The binder covers a patch of its target, an SgcJ/EcaC family oxidoreductase from Chitinophagaceae, that is made up of one face of a helix, the neighboring strands and a short loop. Aromatic and aliphatic side chains fill the middle of the patch, with glutamates and a lysine around the rim. The design is a 67-residue minibinder that lies across this surface mainly with its first helix. All structures and binding effects described here are computed, and none has been measured.

Target sequence: MRLLLLLLLAFSLQSAQAQAGKDSTAIKATLRAWNKALEAKNLDKALAIFDDSPQTLMVGSAPGEIFQGKAAIRKVLSAFLNYSEVVLNLSRARIDGNGHTAWVFVEGTIRVAGGGSVAEEPYRVSIVLVRRNGTWKWRLFHGDVPKEN

Starting binder: DDVVDIDGVRVRVVRHDGELQPAISFDSDVPASTVLDVLFEAVPAIDEQGDDPEAARRALEELRRRR

The two are predicted to dock like this:
Amino acid sequence: MRLLLLLLLAFSLQSAQAQAGKDSTAIKATLRAWNKALEAKNLDKALAIFDDSPQTLMVGSAPGEIFQGKAAIRKVLSAFLNYSEVVLNLSRARIDGNGHTAWVFVEGTIRVAGGGSVAEEPYRVSIVLVRRNGTWKWRLFHGDVPKEN
Amino acid sequence: DDVVDIDGVRVRVVRHDGELQPAISFDSDVPASTVLDVLFEAVPAIDEQGDDPEAARRALEELRRRR
């Protein structure tokens, strides 16, 4: 009786760790998909990363930079992709979750290019993800420029 | 002369895929965060005016005044 309980517990712990590893890999793949979509200026692929819920949010640094739902997010990204991108540093992403909901903190840069000029600044992004039909989708994207001392 | 300059970002109203949106240019001394913020504020300001380019331009001038 006791040995069987210990074996069942050990098996359950191994299974949970394997699933967490698969989830972390899949969640990191969404960050890579974002970087690729922005580099390619591919609006449809950038939008596909976001959850279809009307509650999905993209939030920026300044007041009034709150975009709810994919229609609003599409409009801002359509204008944004021609001039700017937020590049996420995949190697430093901090990922956690419970198998249904996940959250990420990741550092990156804003890169802007126009008229032959390029500028970059540090950027911080928090992302909440939900699992939909075996895939992870972005439910909240919040980016902010870190304040200098 | 349809350009509104907002914090060094020169903004025009253009039609792209049947919808009004901002088109911008900026010099290299404009911070990346400023360009992003102007874009993020200009899009909804234009969108709130529907399919009216003159109203959209006036909305950009109001945005300039608030900054």

Mutations are always in the binder, and every residue named below with a number of 60 or higher belongs to the target. Each mutant is compared with the parent sequence, meaning the best design up to that point.

L39A is computed to be unfavorable. Leu39, in the binder's first helix, rests against target Ala79, whereas alanine touches Tyr83 instead. Backbone hydrogen bonds from Ile24 to Tyr83 and from Ala32 to Glu121 disappear, as does Ala32's contact with Val112. The leucine's bulk may help seat the binder so that these bonds can form.

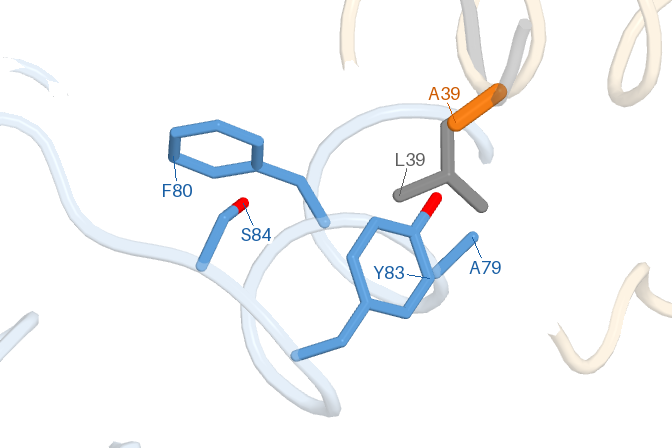
L39A near target Ala79, Phe80, Tyr83 and Ser84, with the old side chain gray, the new one orange and the target's residues blue. These views use one predicted model apiece and draw its polar contacts as dashes; the description keeps to bonds found in a majority of the models.

With Q21R, predicted affinity is lower. Gln21, on the binder's third strand, hydrogen-bonds to target Ser78 and lies against Ala79. The mutant cannot be placed reliably, so its contacts are unknown. A long cation may be a poor substitute for a neutral amide beside a helix that already carries Lys75.

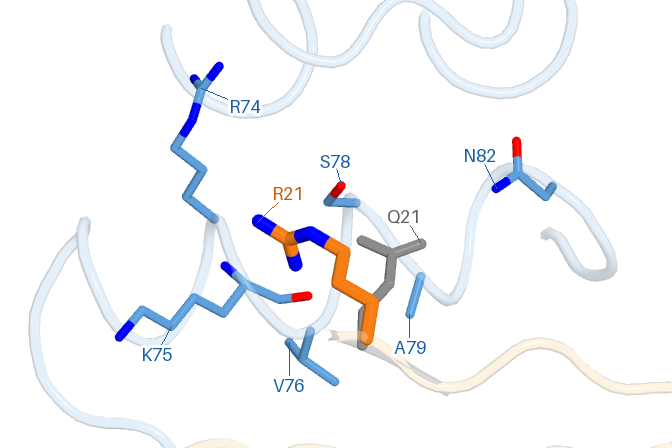
Q21R laid onto the parent's pose, near target Arg74, Lys75, Ser78 and Ala79.

The modelled interface deteriorates sharply with A32M+V43L, and no dependable binding position emerges. In the parent sequence, Ala32 nestles among target Val112, Ala119, Glu120 and Glu121, while Val43, further along the same helix, meets Lys75 and Val76. Both replacements are larger, so crowding is plausible at either site.

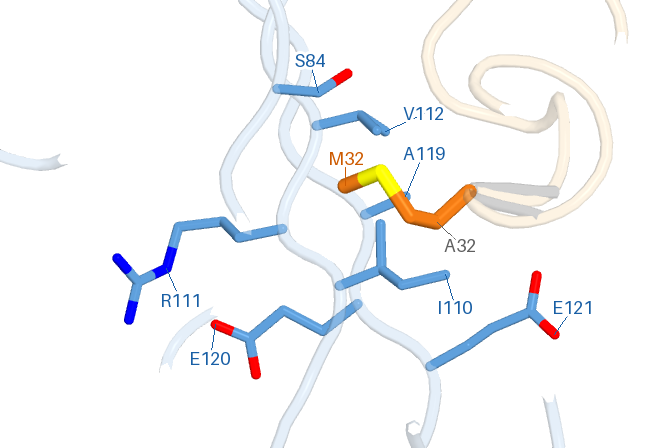
A32M laid onto the parent's pose, near target Ile110, Val112, Ala119 and Glu121.

F40M+E48A is expected to help, and becomes the parent sequence. Phe40 contacts target Gly60, Glu65, Phe67, Val76 and Phe80, and methionine retains only Glu65, Phe67 and Val76. Position 48, in the same helix, has no persistent target contact as either residue. Flexible methionine may fit more easily than a rigid ring, or alanine may steady the helix while trimming the binder's negative charge. The pair does not reveal which mutation matters.

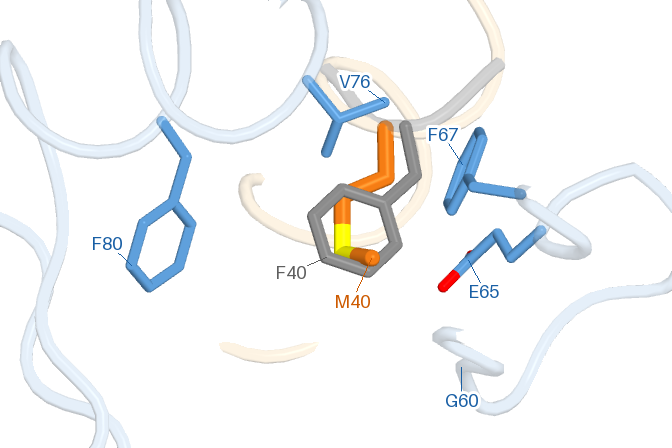
F40M among target Gly60, Glu65, Phe67, Val76 and Phe80.

For D37E+P44E, the predicted effect is strongly negative, and the binder's placement becomes uncertain. Both sites are in the first helix, where Asp37 touches target Ala62 close to the like-charged Glu65, and Pro44 sits against Phe67. The mutant lengthens one acid and puts another beside an aromatic ring, either of which could be costly.

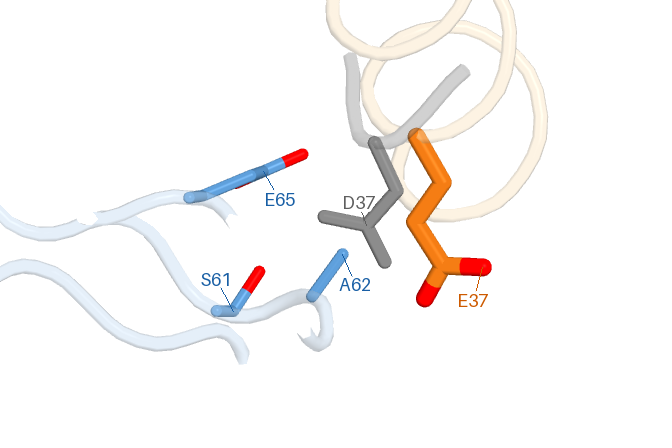
D37E near target Ser61, Ala62 and Glu65.

D37Q+V43I is computed to be highly unfavorable, again without a trustworthy model of the complex. Glutamine removes the charge near target Glu65, but both new side chains are longer than those that fit against Ala62 and against Lys75 and Val76. Any relief of repulsion appears to be outweighed.

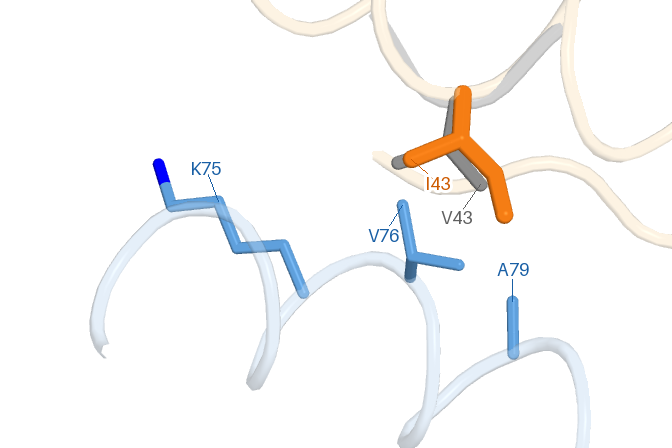
V43I laid onto the parent's pose, near target Lys75, Val76 and Ala79.

The modelled interface improves with S28G, and the mutation is carried forward. Ser28, in a binder loop, makes a backbone hydrogen bond to target Ser117, which glycine only grazes. The contacts do not explain the gain. Glycine's wider range of backbone angles might let the loop relax.

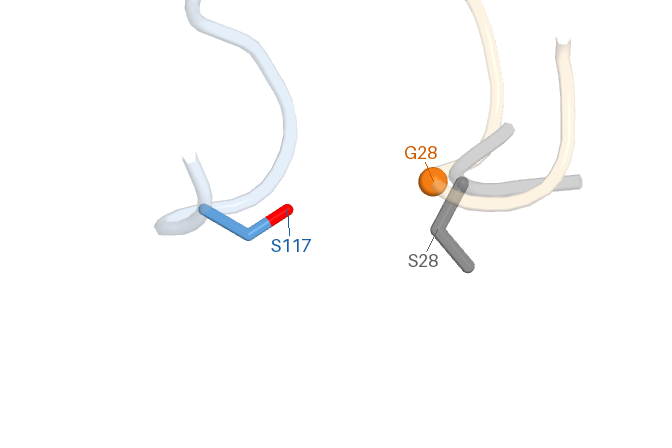
S28G beside target Ser117.

Predicted affinity is much lower for D37R+M40F. Arginine still touches target Ala62 and removes the like-charge pairing with Glu65, but forms no salt bridge. The restored phenylalanine reaches Phe80 again. Elsewhere, Leu36 gains Val112 as Ala32 loses it, Leu39 leaves its current partner Tyr83, and Glu41 is no longer close to Glu65. The helix seems to shift, and either mutation could be responsible.

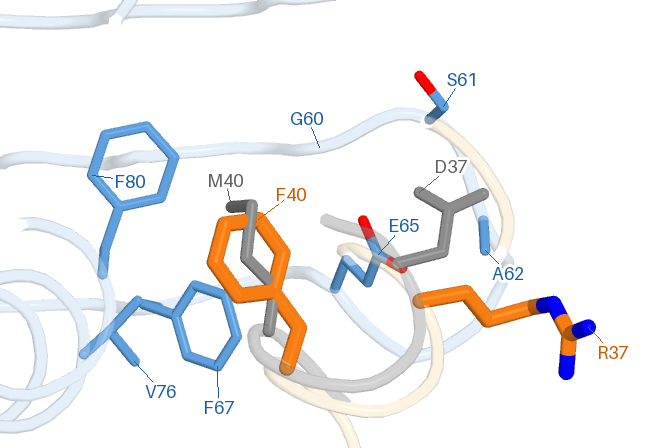
D37R+M40F near target Ala62, Glu65, Phe67, Val76 and Phe80.

R58A leaves predicted affinity essentially unchanged and is not kept. The position is in the binder's second helix, where neither side chain engages the target consistently. Glu41 picks up a hydrogen bond to the backbone of target Gly64 and Ala32 loses Val112, so small rearrangements like these need not signal a change in quality.

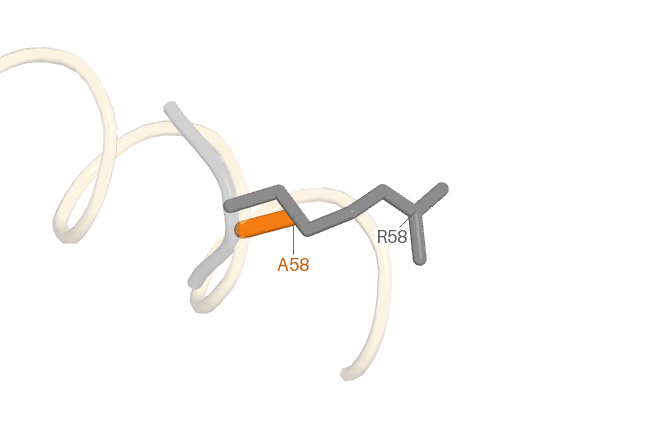
R58A, with no target residue close enough to be drawn.

V43I on its own is expected to hurt. Valine contacts target Lys75 and Val76, while isoleucine moves over to Val76 and Ala79. Met40 gains Phe80, but Pro22 loses Ala79 and Ala32 loses Val112. Together with the earlier leucine and isoleucine mutants, this suggests that the site has little room for an extra carbon.

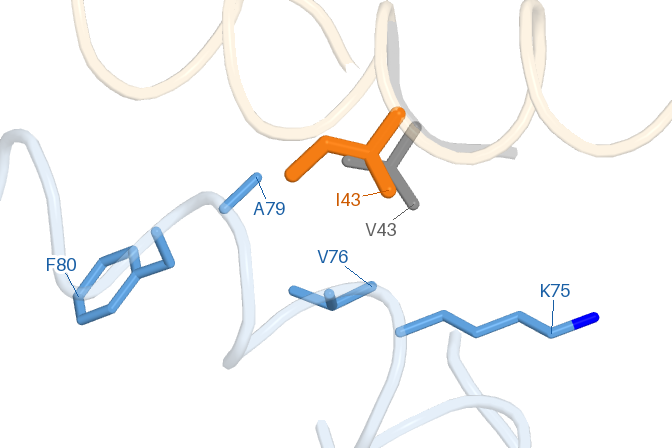
V43I near target Lys75, Val76, Ala79 and Phe80.

The predicted effect of A23V is negative. At this position on the binder's third strand, alanine and valine alike make only glancing contact with target Tyr83. Leu39 gains Phe80, while Gln21 slips off Ala79. The added bulk may nudge the strand, though the contacts offer no clear cause.

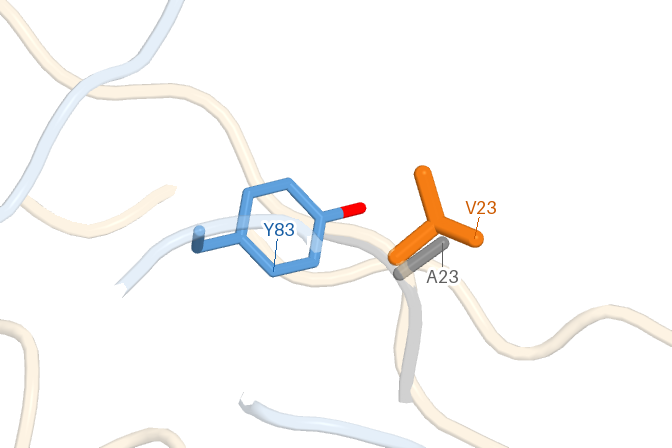
A23V beside target Tyr83.

E41Q is computed to be favorable and joins the parent sequence. Glu41, in the first helix, lies against target Ala62 and Gly64 with its charge close to Glu65. Glutamine hydrogen-bonds to the backbone of Pro63 and rests against Glu65. The amide is nearly the same size as the acid, so it probably removes repulsion and supplies a hydrogen-bond donor without needing more room.

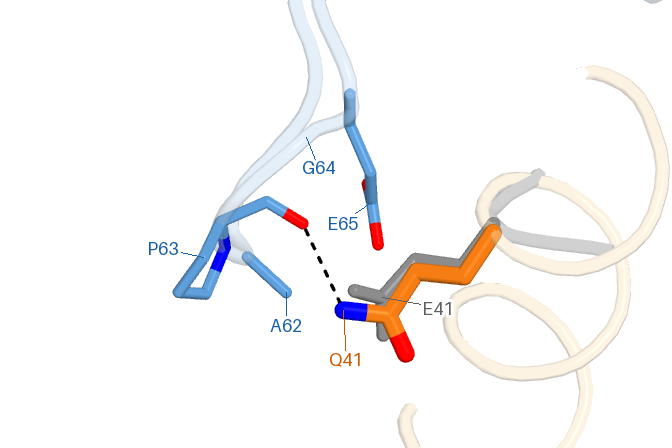
E41Q beside target Ala62, Pro63, Gly64 and Glu65.

A32N+M40F is expected to hurt considerably. Asparagine keeps contact with target Val112 and Glu121 and bonds to the backbone of Ala119, but gives up alanine's contacts with Ile110 and Glu120 and its backbone bond to Glu121. Ser33 also loses its hydrogen bonds to Glu121, and Leu36 trades Tyr123 for Val112. Phe40 regains Phe80, and Leu39 gains Ala79. The disruption clusters around position 32, hinting that a larger residue displaces this end of the helix, but the phenylalanine may share the blame.

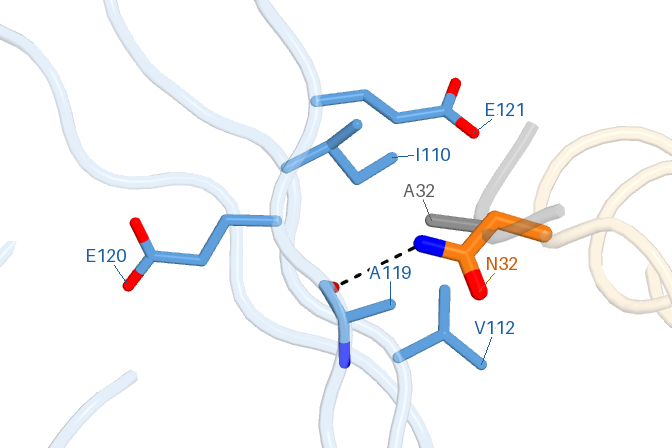
A32N among target Ile110, Val112, Ala119, Glu120 and Glu121.

With S33D, the modelled interface deteriorates. Ser33 hydrogen-bonds to target Glu121 through both backbone and side chain, and touches Val145. Aspartate keeps the backbone bond and the Val145 contact, but replaces the hydroxyl with a negative charge next to Glu121. Ala32 also loses Val112. New backbone bonds from Phe26 and Gly28 to Ser117 apparently do not make up for turning a hydrogen bond into a repulsion.

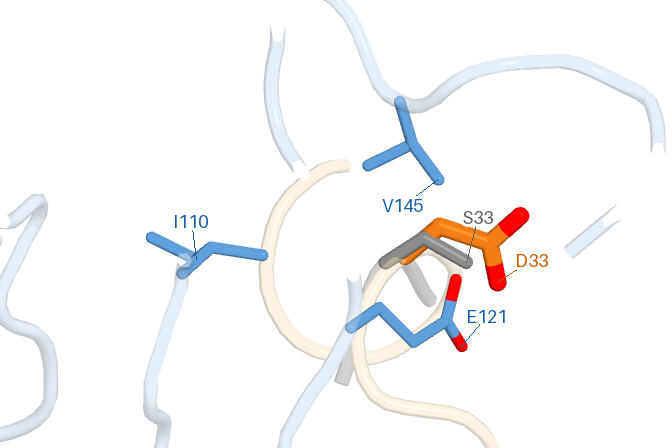
S33D near target Ile110, Glu121 and Val145.

F26V+L39F has a large negative predicted effect. Phe26 reaches from a binder loop to target Val112, Ala113 and Gly114, while the shorter valine makes no lasting contact. Phenylalanine at 39 adds Ala79 and Phe80 to leucine's contact with Tyr83, yet Ile24 loses its backbone bond to Tyr83, as it does with L39A. Both the missing ring at 26 and a poor fit at 39 could contribute.

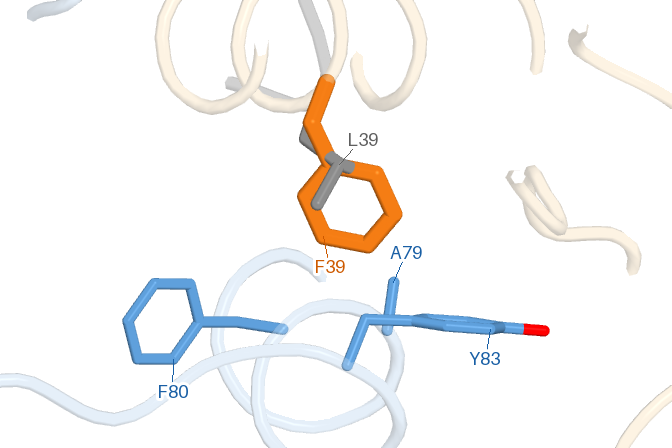
L39F against target Ala79, Phe80 and Tyr83.

For D37E alone, predicted affinity is far lower. Glutamate still touches target Ala62 and is no longer paired closely with Glu65. However, Gln41 loses Glu65 and Ala32 loses Ile110, while Phe26 and Gly28 gain backbone bonds to Ser117. The contacts only partly account for so large a drop. Since mutants with glutamate, glutamine and arginine here all fare badly, length looks more important than charge.

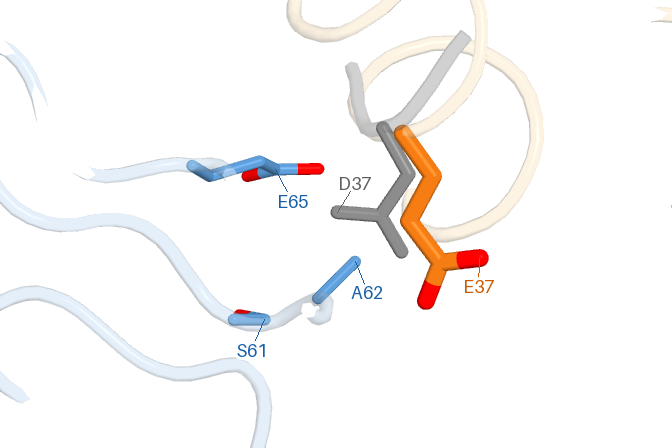
D37E in the Gln41 parent, near target Ser61, Ala62 and Glu65.

The best design overall carries S28G+F40M+E41Q+E48A. Its interface is modelled with confidence, and its predicted affinity is much higher than that of the starting binder.

Final binder: DDVVDIDGVRVRVVRHDGELQPAISFDGDVPASTVLDVLMQAVPAIDAQGDDPEAARRALEELRRRR

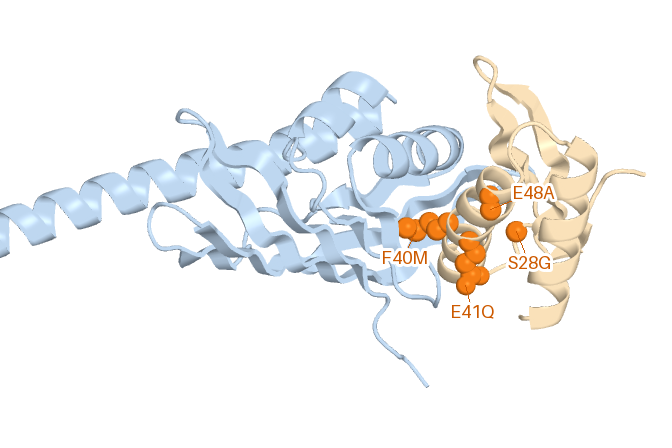
The whole final complex, with the target pale blue, the binder pale orange and the side chains that differ from the start as orange spheres.

Against this target, the predictions favor a helix with closely fitted hydrophobic side chains. Binder Leu36 covers target Phe80, Ile110 and Tyr123, Val35 meets Val112, Leu39 meets Tyr83, and Met40 and Pro44 lie against Phe67. Positions 32, 37 and 43 appear to need short side chains, here alanine, aspartate and valine. Outside the helix, the best models keep Phe26 against Val112, Ile24 bonded to Tyr83, a small residue at 23 and glycine at 28. The preferences at 26, 32, 40 and 44 rest only on paired mutations, and positions 24, 35 and 36 are untested.

At the rim, the predictions favor neutral hydrogen-bonding groups: Gln21 for target Ser78, Ser33 for Glu121 and Gln41 for the backbone of Pro63. Asp47, also untested, keeps a salt bridge to Lys75. The models argue against acids at 33 and 41, arginine at 21, shrinking Leu39 and adding bulk at the snug positions. They also disfavor replacing Asp37 with a longer residue, even though its charge sits near Glu65.